The target was a BACON domain-containing protein from Deinococcus ruber, possibly a single domain of it, with the sequence: MPKQLSIQDAGGQPLASFDFGEVLPGTSSSNKALLITNTGDADIAAVSAWIEQTSIADGELKVTVGGVTITSTDQASATALGSLAVGVSLTGQAWFSVPADSVGVPVDTGMLRLRGV

The starting binder was an antibody Fv: VH: EVQLVESGPSLVKPSQTLSLTCSVTGDSITSDNWNWIRKFPGNKLEFMGYIFLGGSTLYKPSLKSRISITRDTSKNQYFLQLNSVTAEDTATYYCARTPVSYYDLAFAMDYWGQGTSVTVSS VL: DIQMTQTTSSLSASLGDGITISCRASQDISDFLNWYQQKPDGTVKLLIYYSDNLASGVPSRFSGSGSGTDYSLTISNLEQEDIATYFCQQFVRFPWTFGGGTKLEIK

The site comprised strand residues, including Leu35 and the stretch from Gly87 to Gln93, and loops at Ala10 to Gln13, Gly66 to Gly67 and Ser83 to Leu84. Numbering is sequential along each chain; binder residues are marked VH or VL, and unmarked residues belong to the target. All structures and binding outcomes were computed rather than measured. Each step modified the template, meaning the best design up to that point.

With VH p.Phe52His/p.Gly54His and VL p.Phe91Asn, the binder was predicted to grip the target far worse. In the template, VH Phe52 lay against Gly11, Gly12 and Leu35, VH Gly54 grazed Gly11 and Gln13, and the VL Phe91 backbone hydrogen-bonded to Thr91. The variant could not be placed reliably, so no individual substitution could be blamed.

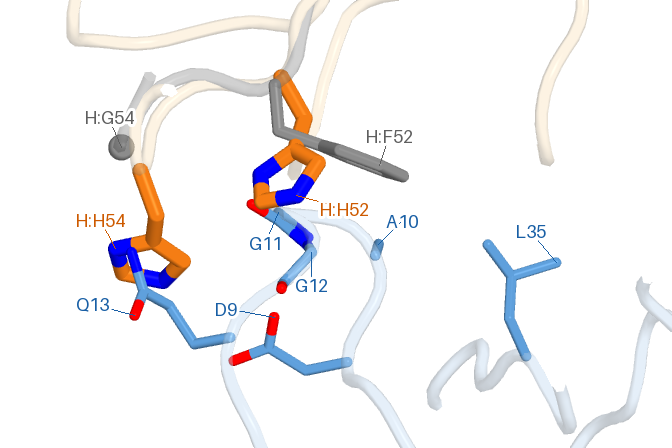
VH p.Phe52His/p.Gly54His, laid onto the template's pose near Gly11, Gly12 and Leu35, with old side chains gray, new ones orange and target residues blue. These views use one predicted model apiece and draw its polar contacts as dashes; the discussion ignores those that don't recur across predictions.

When VL p.Phe94Ile was introduced into CDR-L3, predicted binding improved. The backbone hydrogen bond with Ser89 survived, although packing there lapsed. VL Val92 gained a backbone hydrogen bond to Thr91, VL Trp96 packed against Thr91, and VL Phe32 reached Thr64. The smaller side chain may have let its neighbours settle closer to the strand. This variant became the template.

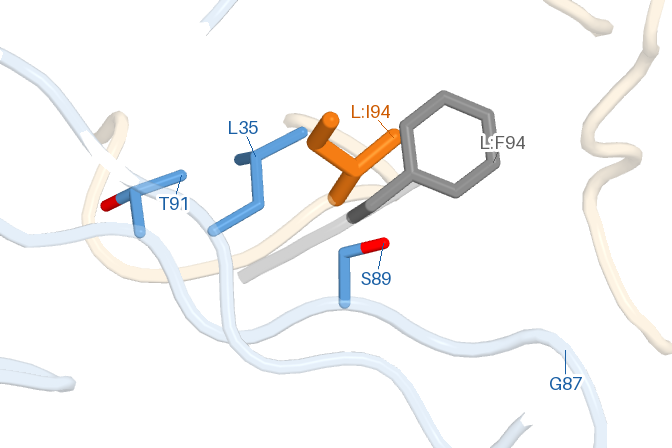
VL p.Phe94Ile beside Leu35, Ser89 and Thr91.

Variant VH p.Thr98Ser showed essentially no change in predicted affinity. Neither side chain at this CDR-H3 position made lasting contact with the target, and the template was retained.

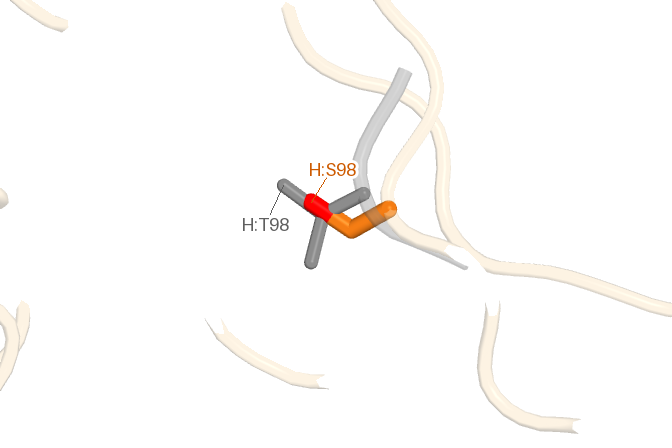
VH p.Thr98Ser, with no target residue near enough to draw.

With VH p.Leu53Arg, the binder was expected to grip better, and the substitution was carried forward. Arginine rested on Gly11 as leucine had, while VL Pro95 newly met Val88. A charged side chain may have suited this edge of CDR-H2, but no salt bridge appeared, and the contacts did not clearly explain the gain.

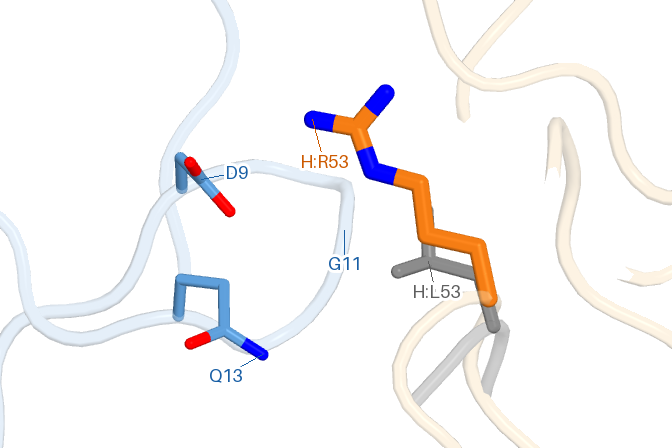
VH p.Leu53Arg near Asp9, Gly11 and Gln13.

When the reversion VL p.Ile94Phe was introduced, modelled binding weakened. In the current template, isoleucine touched both Leu35 and Ser89; phenylalanine kept only the Ser89 contacts. VL Phe32 gained packing on Thr91, but the added VL Val92 hydrogen bond and the packing of VL Pro95 and VL Trp96 disappeared. This supported the inference that the ring crowded the loop, and isoleucine was kept.

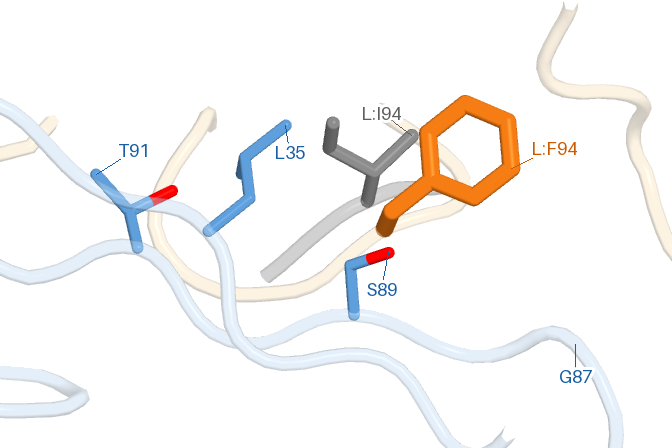
VL p.Ile94Phe beside Leu35, Ser89 and Thr91.

Variant VL p.Tyr50Phe had about the same computed affinity as the template and was not adopted. In CDR-L2, tyrosine had only brushed Gln93 in this template, whereas phenylalanine packed against it. The hydroxyl therefore seemed dispensable.

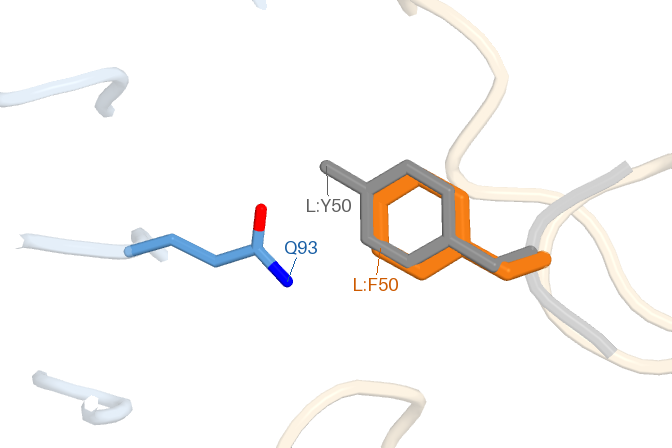
VL p.Tyr50Phe beside Gln93.

With VH p.Gly54Ser, the predicted grip improved. Glycine had scarcely reached the target, but serine formed a backbone-to-backbone hydrogen bond with Gly11, bonded through its hydroxyl to the backbones of Gly11 and Gly12, and packed against Gly12 and Gln13. VH Ser56 also bonded to the Gly12 backbone. A glycine-rich loop leaves its main chain accessible, which probably suited a small polar partner. This variant became the template.

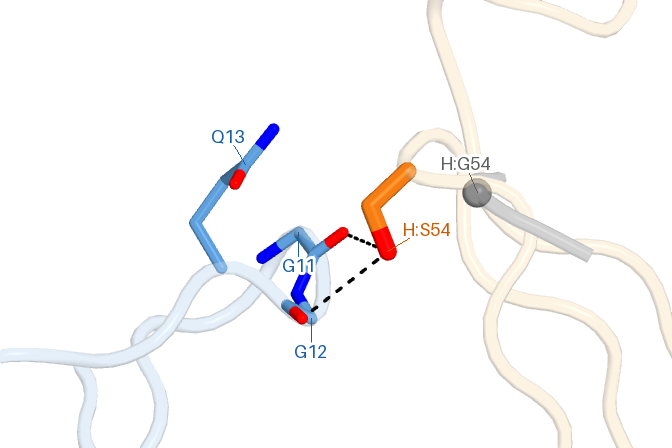
VH p.Gly54Ser beside Gly11, Gly12 and Gln13.

When VL p.Arg93Tyr was introduced, predicted binding was essentially unchanged. Arginine had bonded to the Ser83 backbone and leaned on Leu90. Tyrosine gave up that bond but covered Leu84, Val88 and Leu90, perhaps an even exchange of polar for hydrophobic contact. The template was retained.

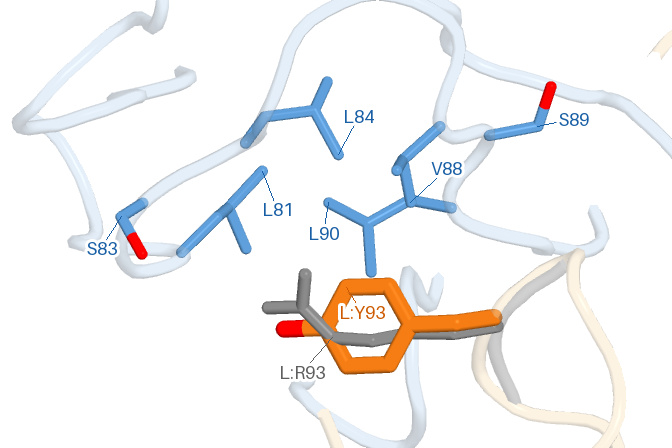
VL p.Arg93Tyr among Ser83, Leu84, Val88 and Leu90.

Variant VH p.Phe52Tyr/p.Ser56Gly with VL p.Tyr50Leu showed a loss in predicted affinity and was discarded. VH Tyr52 preserved the contacts with Gly11, Gly12 and Leu35. However, VH Gly56 lost the bond to Gly12, VL Leu50 lost the bond that tyrosine made to Gln93 in this template, and VL Ile94 parted from Leu35. These losses may have accumulated, but their shares could not be separated.

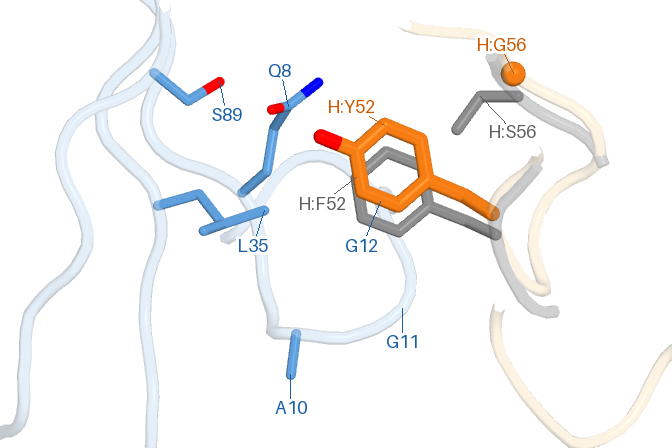
VH p.Phe52Tyr/p.Ser56Gly near Gly11, Gly12 and Leu35.

With VH p.Leu58Ile, the modelled grip was about the same. Both isomers only skimmed Thr37, Gly87 and Ser89, with isoleucine also brushing Gln8. VL Tyr50 gained packing on Gln93, but this peripheral CDR-H2 substitution was not carried forward.

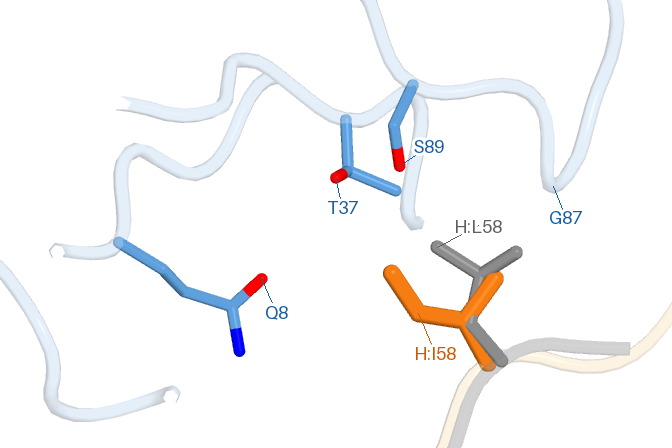
VH p.Leu58Ile near Gln8, Thr37, Gly87 and Ser89.

When VH p.Ser56His was introduced, computed binding was left much as it was, and the template stood. Histidine merely grazed Gly12 where serine had bonded to its backbone, suggesting that this hydrogen bond contributed little by itself.

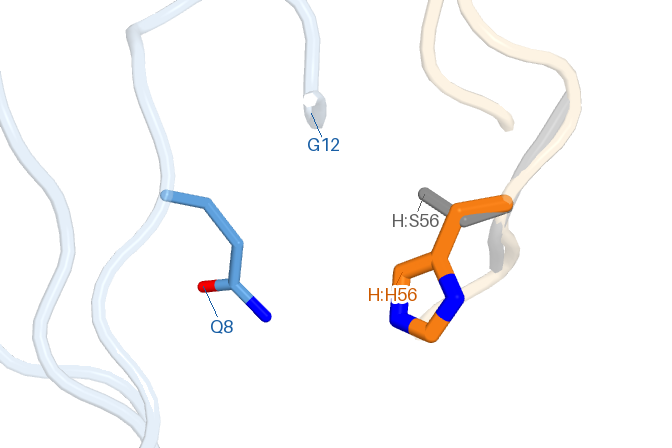
VH p.Ser56His near Gln8 and Gly12.

Variant VL p.Ser30Tyr showed no appreciable change in predicted affinity. This CDR-L1 serine had touched Gly67 and bonded to its backbone; tyrosine instead spread across Gly66, Gly67 and Val68. Broader packing apparently only offset the lost bond, and serine was retained.

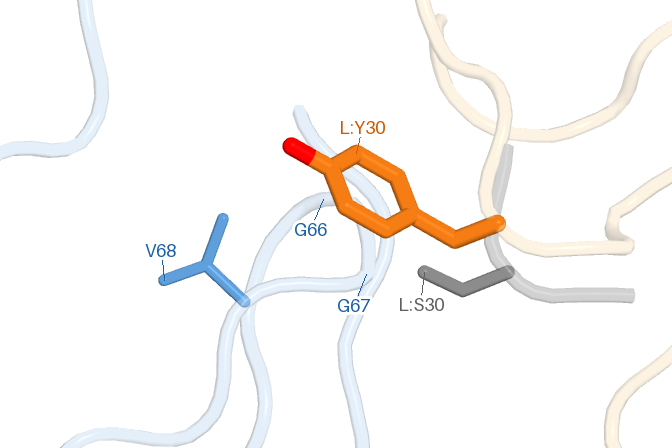
VL p.Ser30Tyr beside Gly66, Gly67 and Val68.

With VH p.Asn33Lys, the binder was predicted to grip far worse, and the variant was discarded. The CDR-H1 asparagine had hydrogen-bonded to the Ala10 backbone, whereas the lysine variant yielded no dependable pose. A longer, charged side chain probably could not fit where the short amide had met the loop.

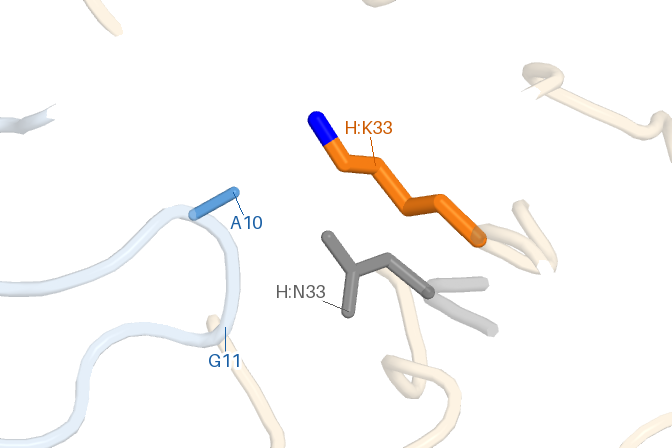
VH p.Asn33Lys near Ala10 and Gly11.

When VH p.Ser54Gly/p.Leu58Val/p.Leu105Lys was introduced, predicted binding weakened, and the template was kept. VH Gly54 surrendered the hydrogen bonds to Gly11 and Gly12, VH Val58 remained peripheral, and VH Lys105 lost the leucine's packing on Asn31, Ala33 and Gln93. VH Ser56, VL Arg93 and VL Ile94 also lost contacts, while VL Phe32 and VL Tyr50 gained some. The earlier benefit of VH Ser54 made its removal a likely contributor, although this step did not isolate it.

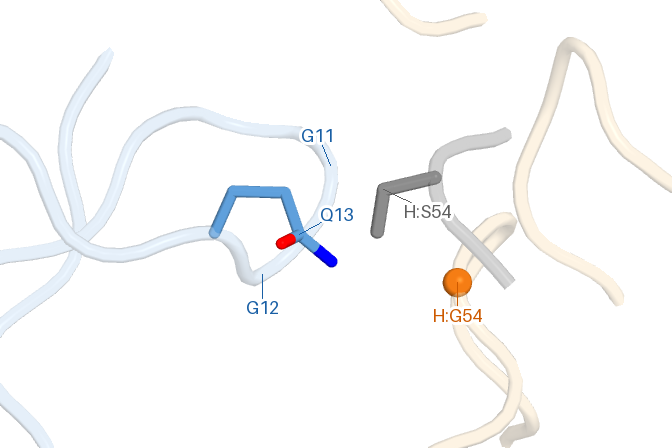
VH p.Ser54Gly beside Gly11, Gly12 and Gln13.

Variant VH p.Leu105Asn had essentially unchanged computed affinity and was not adopted. Asparagine kept the Ala33 contact and exchanged packing on Asn31 and Gln93 for a hydrogen bond to the Asn31 backbone. This CDR-H3 position thus seemed not to require a hydrophobic residue.

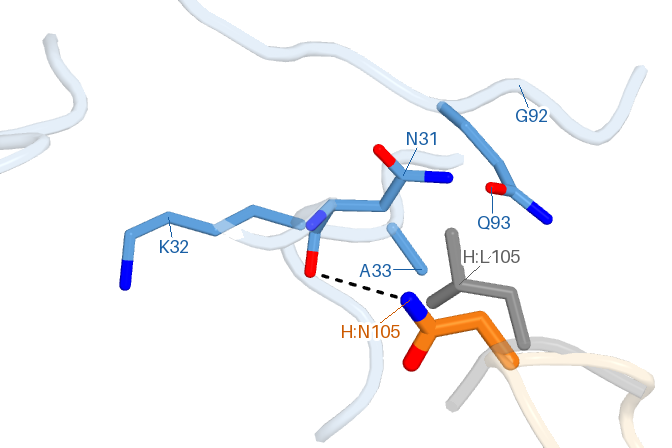
VH p.Leu105Asn near Asn31, Ala33 and Gln93.

With VH p.Phe52Ile and VL p.Ser30Pro/p.Arg93Phe, the expected grip was far worse, and the template stood. VH Ile52 no longer reached Leu35, and VH Arg53 and VH Ser54 lost their hold on Gly11. VL Pro30 still touched Gly67 and VL Phe93 covered Leu84, Val88 and Leu90, but neither kept its predecessor's hydrogen bond. New packing by VH Tyr103 and VL Phe32 did not compensate. Since those VL bonds had been lost without penalty before, disruption of CDR-H2 was a plausible, unproven cause.

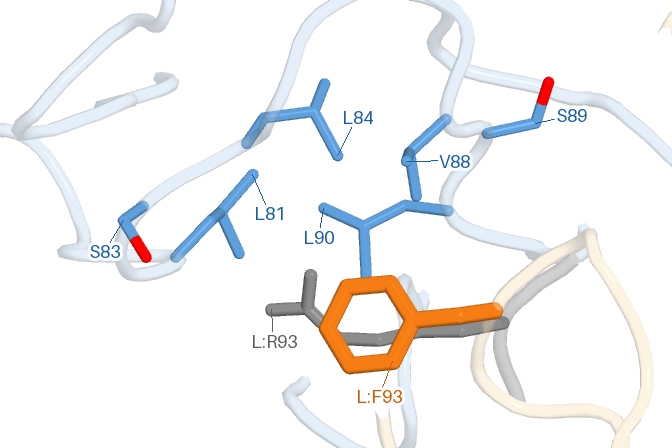
VL p.Arg93Phe among Ser83, Leu84, Val88 and Leu90.

When VH p.Tyr103Pro and VL p.Phe32Trp/p.Arg93Tyr were introduced, predicted binding improved, and the variant became the template. VH Tyr103 had touched Ser30 and paired with the Asn31 backbone; proline packed on Asn31 and bonded through its backbone to Gln93. VL Trp32 extended the phenylalanine's Gly67 contact to Thr64 and Gly66 and hydrogen-bonded to Thr91, as its larger ring and indole NH allowed. VL Tyr93 covered Leu84, Val88 and Leu90, this time keeping the Ser83 bond. VH Ser56 lost its Gly12 bond, and VH Leu105 left Ala33. Because VL p.Arg93Tyr alone had been neutral, the gain probably involved one or both of the other substitutions.

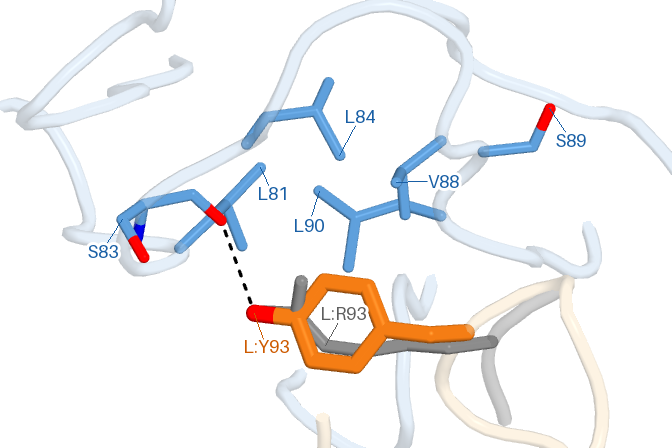
VL p.Arg93Tyr near Ser83, Leu84, Val88 and Leu90.

The best design overall carried VH p.Leu53Arg/p.Gly54Ser/p.Tyr103Pro and VL p.Phe32Trp/p.Arg93Tyr/p.Phe94Ile. It was predicted to bind far better than the starting Fv, with a confidently modelled interface, and its sequence was: VH: EVQLVESGPSLVKPSQTLSLTCSVTGDSITSDNWNWIRKFPGNKLEFMGYIFRSGSTLYKPSLKSRISITRDTSKNQYFLQLNSVTAEDTATYYCARTPVSYPDLAFAMDYWGQGTSVTVSS VL: DIQMTQTTSSLSASLGDGITISCRASQDISDWLNWYQQKPDGTVKLLIYYSDNLASGVPSRFSGSGSGTDYSLTISNLEQEDIATYFCQQFVYIPWTFGGGTKLEIK

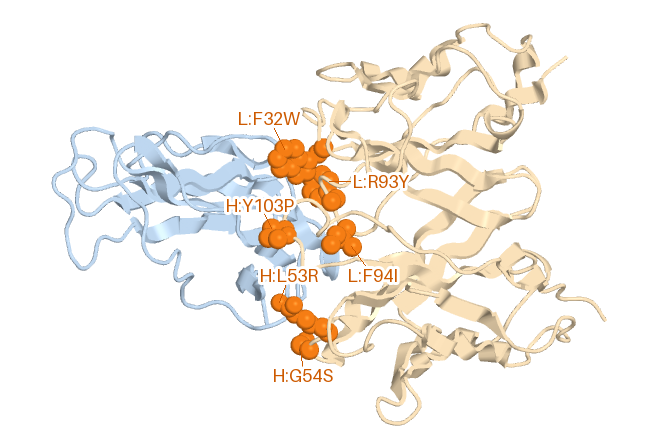
The final complex, with the target pale blue, the binder pale orange and side chains that differ from the start as orange spheres.

Taken together, the predictions favored a binder that engaged the target's main chain in two regions. At the Ala10 to Gln13 loop, they favored short polar side chains, VH Asn33 and VH Ser54, with arginine preferred to leucine at VH 53. VH Phe52 spanned this loop and Leu35; its replacements all came in poorer variants, though none was tested alone. Along the strand at Ser89 and Thr91, they favored backbone hydrogen bonds from VL Phe91, VL Val92 and VL Ile94, with a compact aliphatic side chain at VL 94.

Around these anchors, VH Phe107 covered Ala33, Leu35 and Thr91, while VL Trp32, VL Tyr93 and VH Pro103 were favored as a set. The single substitutions tried at VH 56, 58, 98 and 105 and at VL 30, 50 and 93 made little predicted difference, even where they enlarged the contact surface. The predictions argued against lysine at VH 33, phenylalanine at VL 94, and changes that loosened the hold of CDR-H2 on Gly11 and Gly12.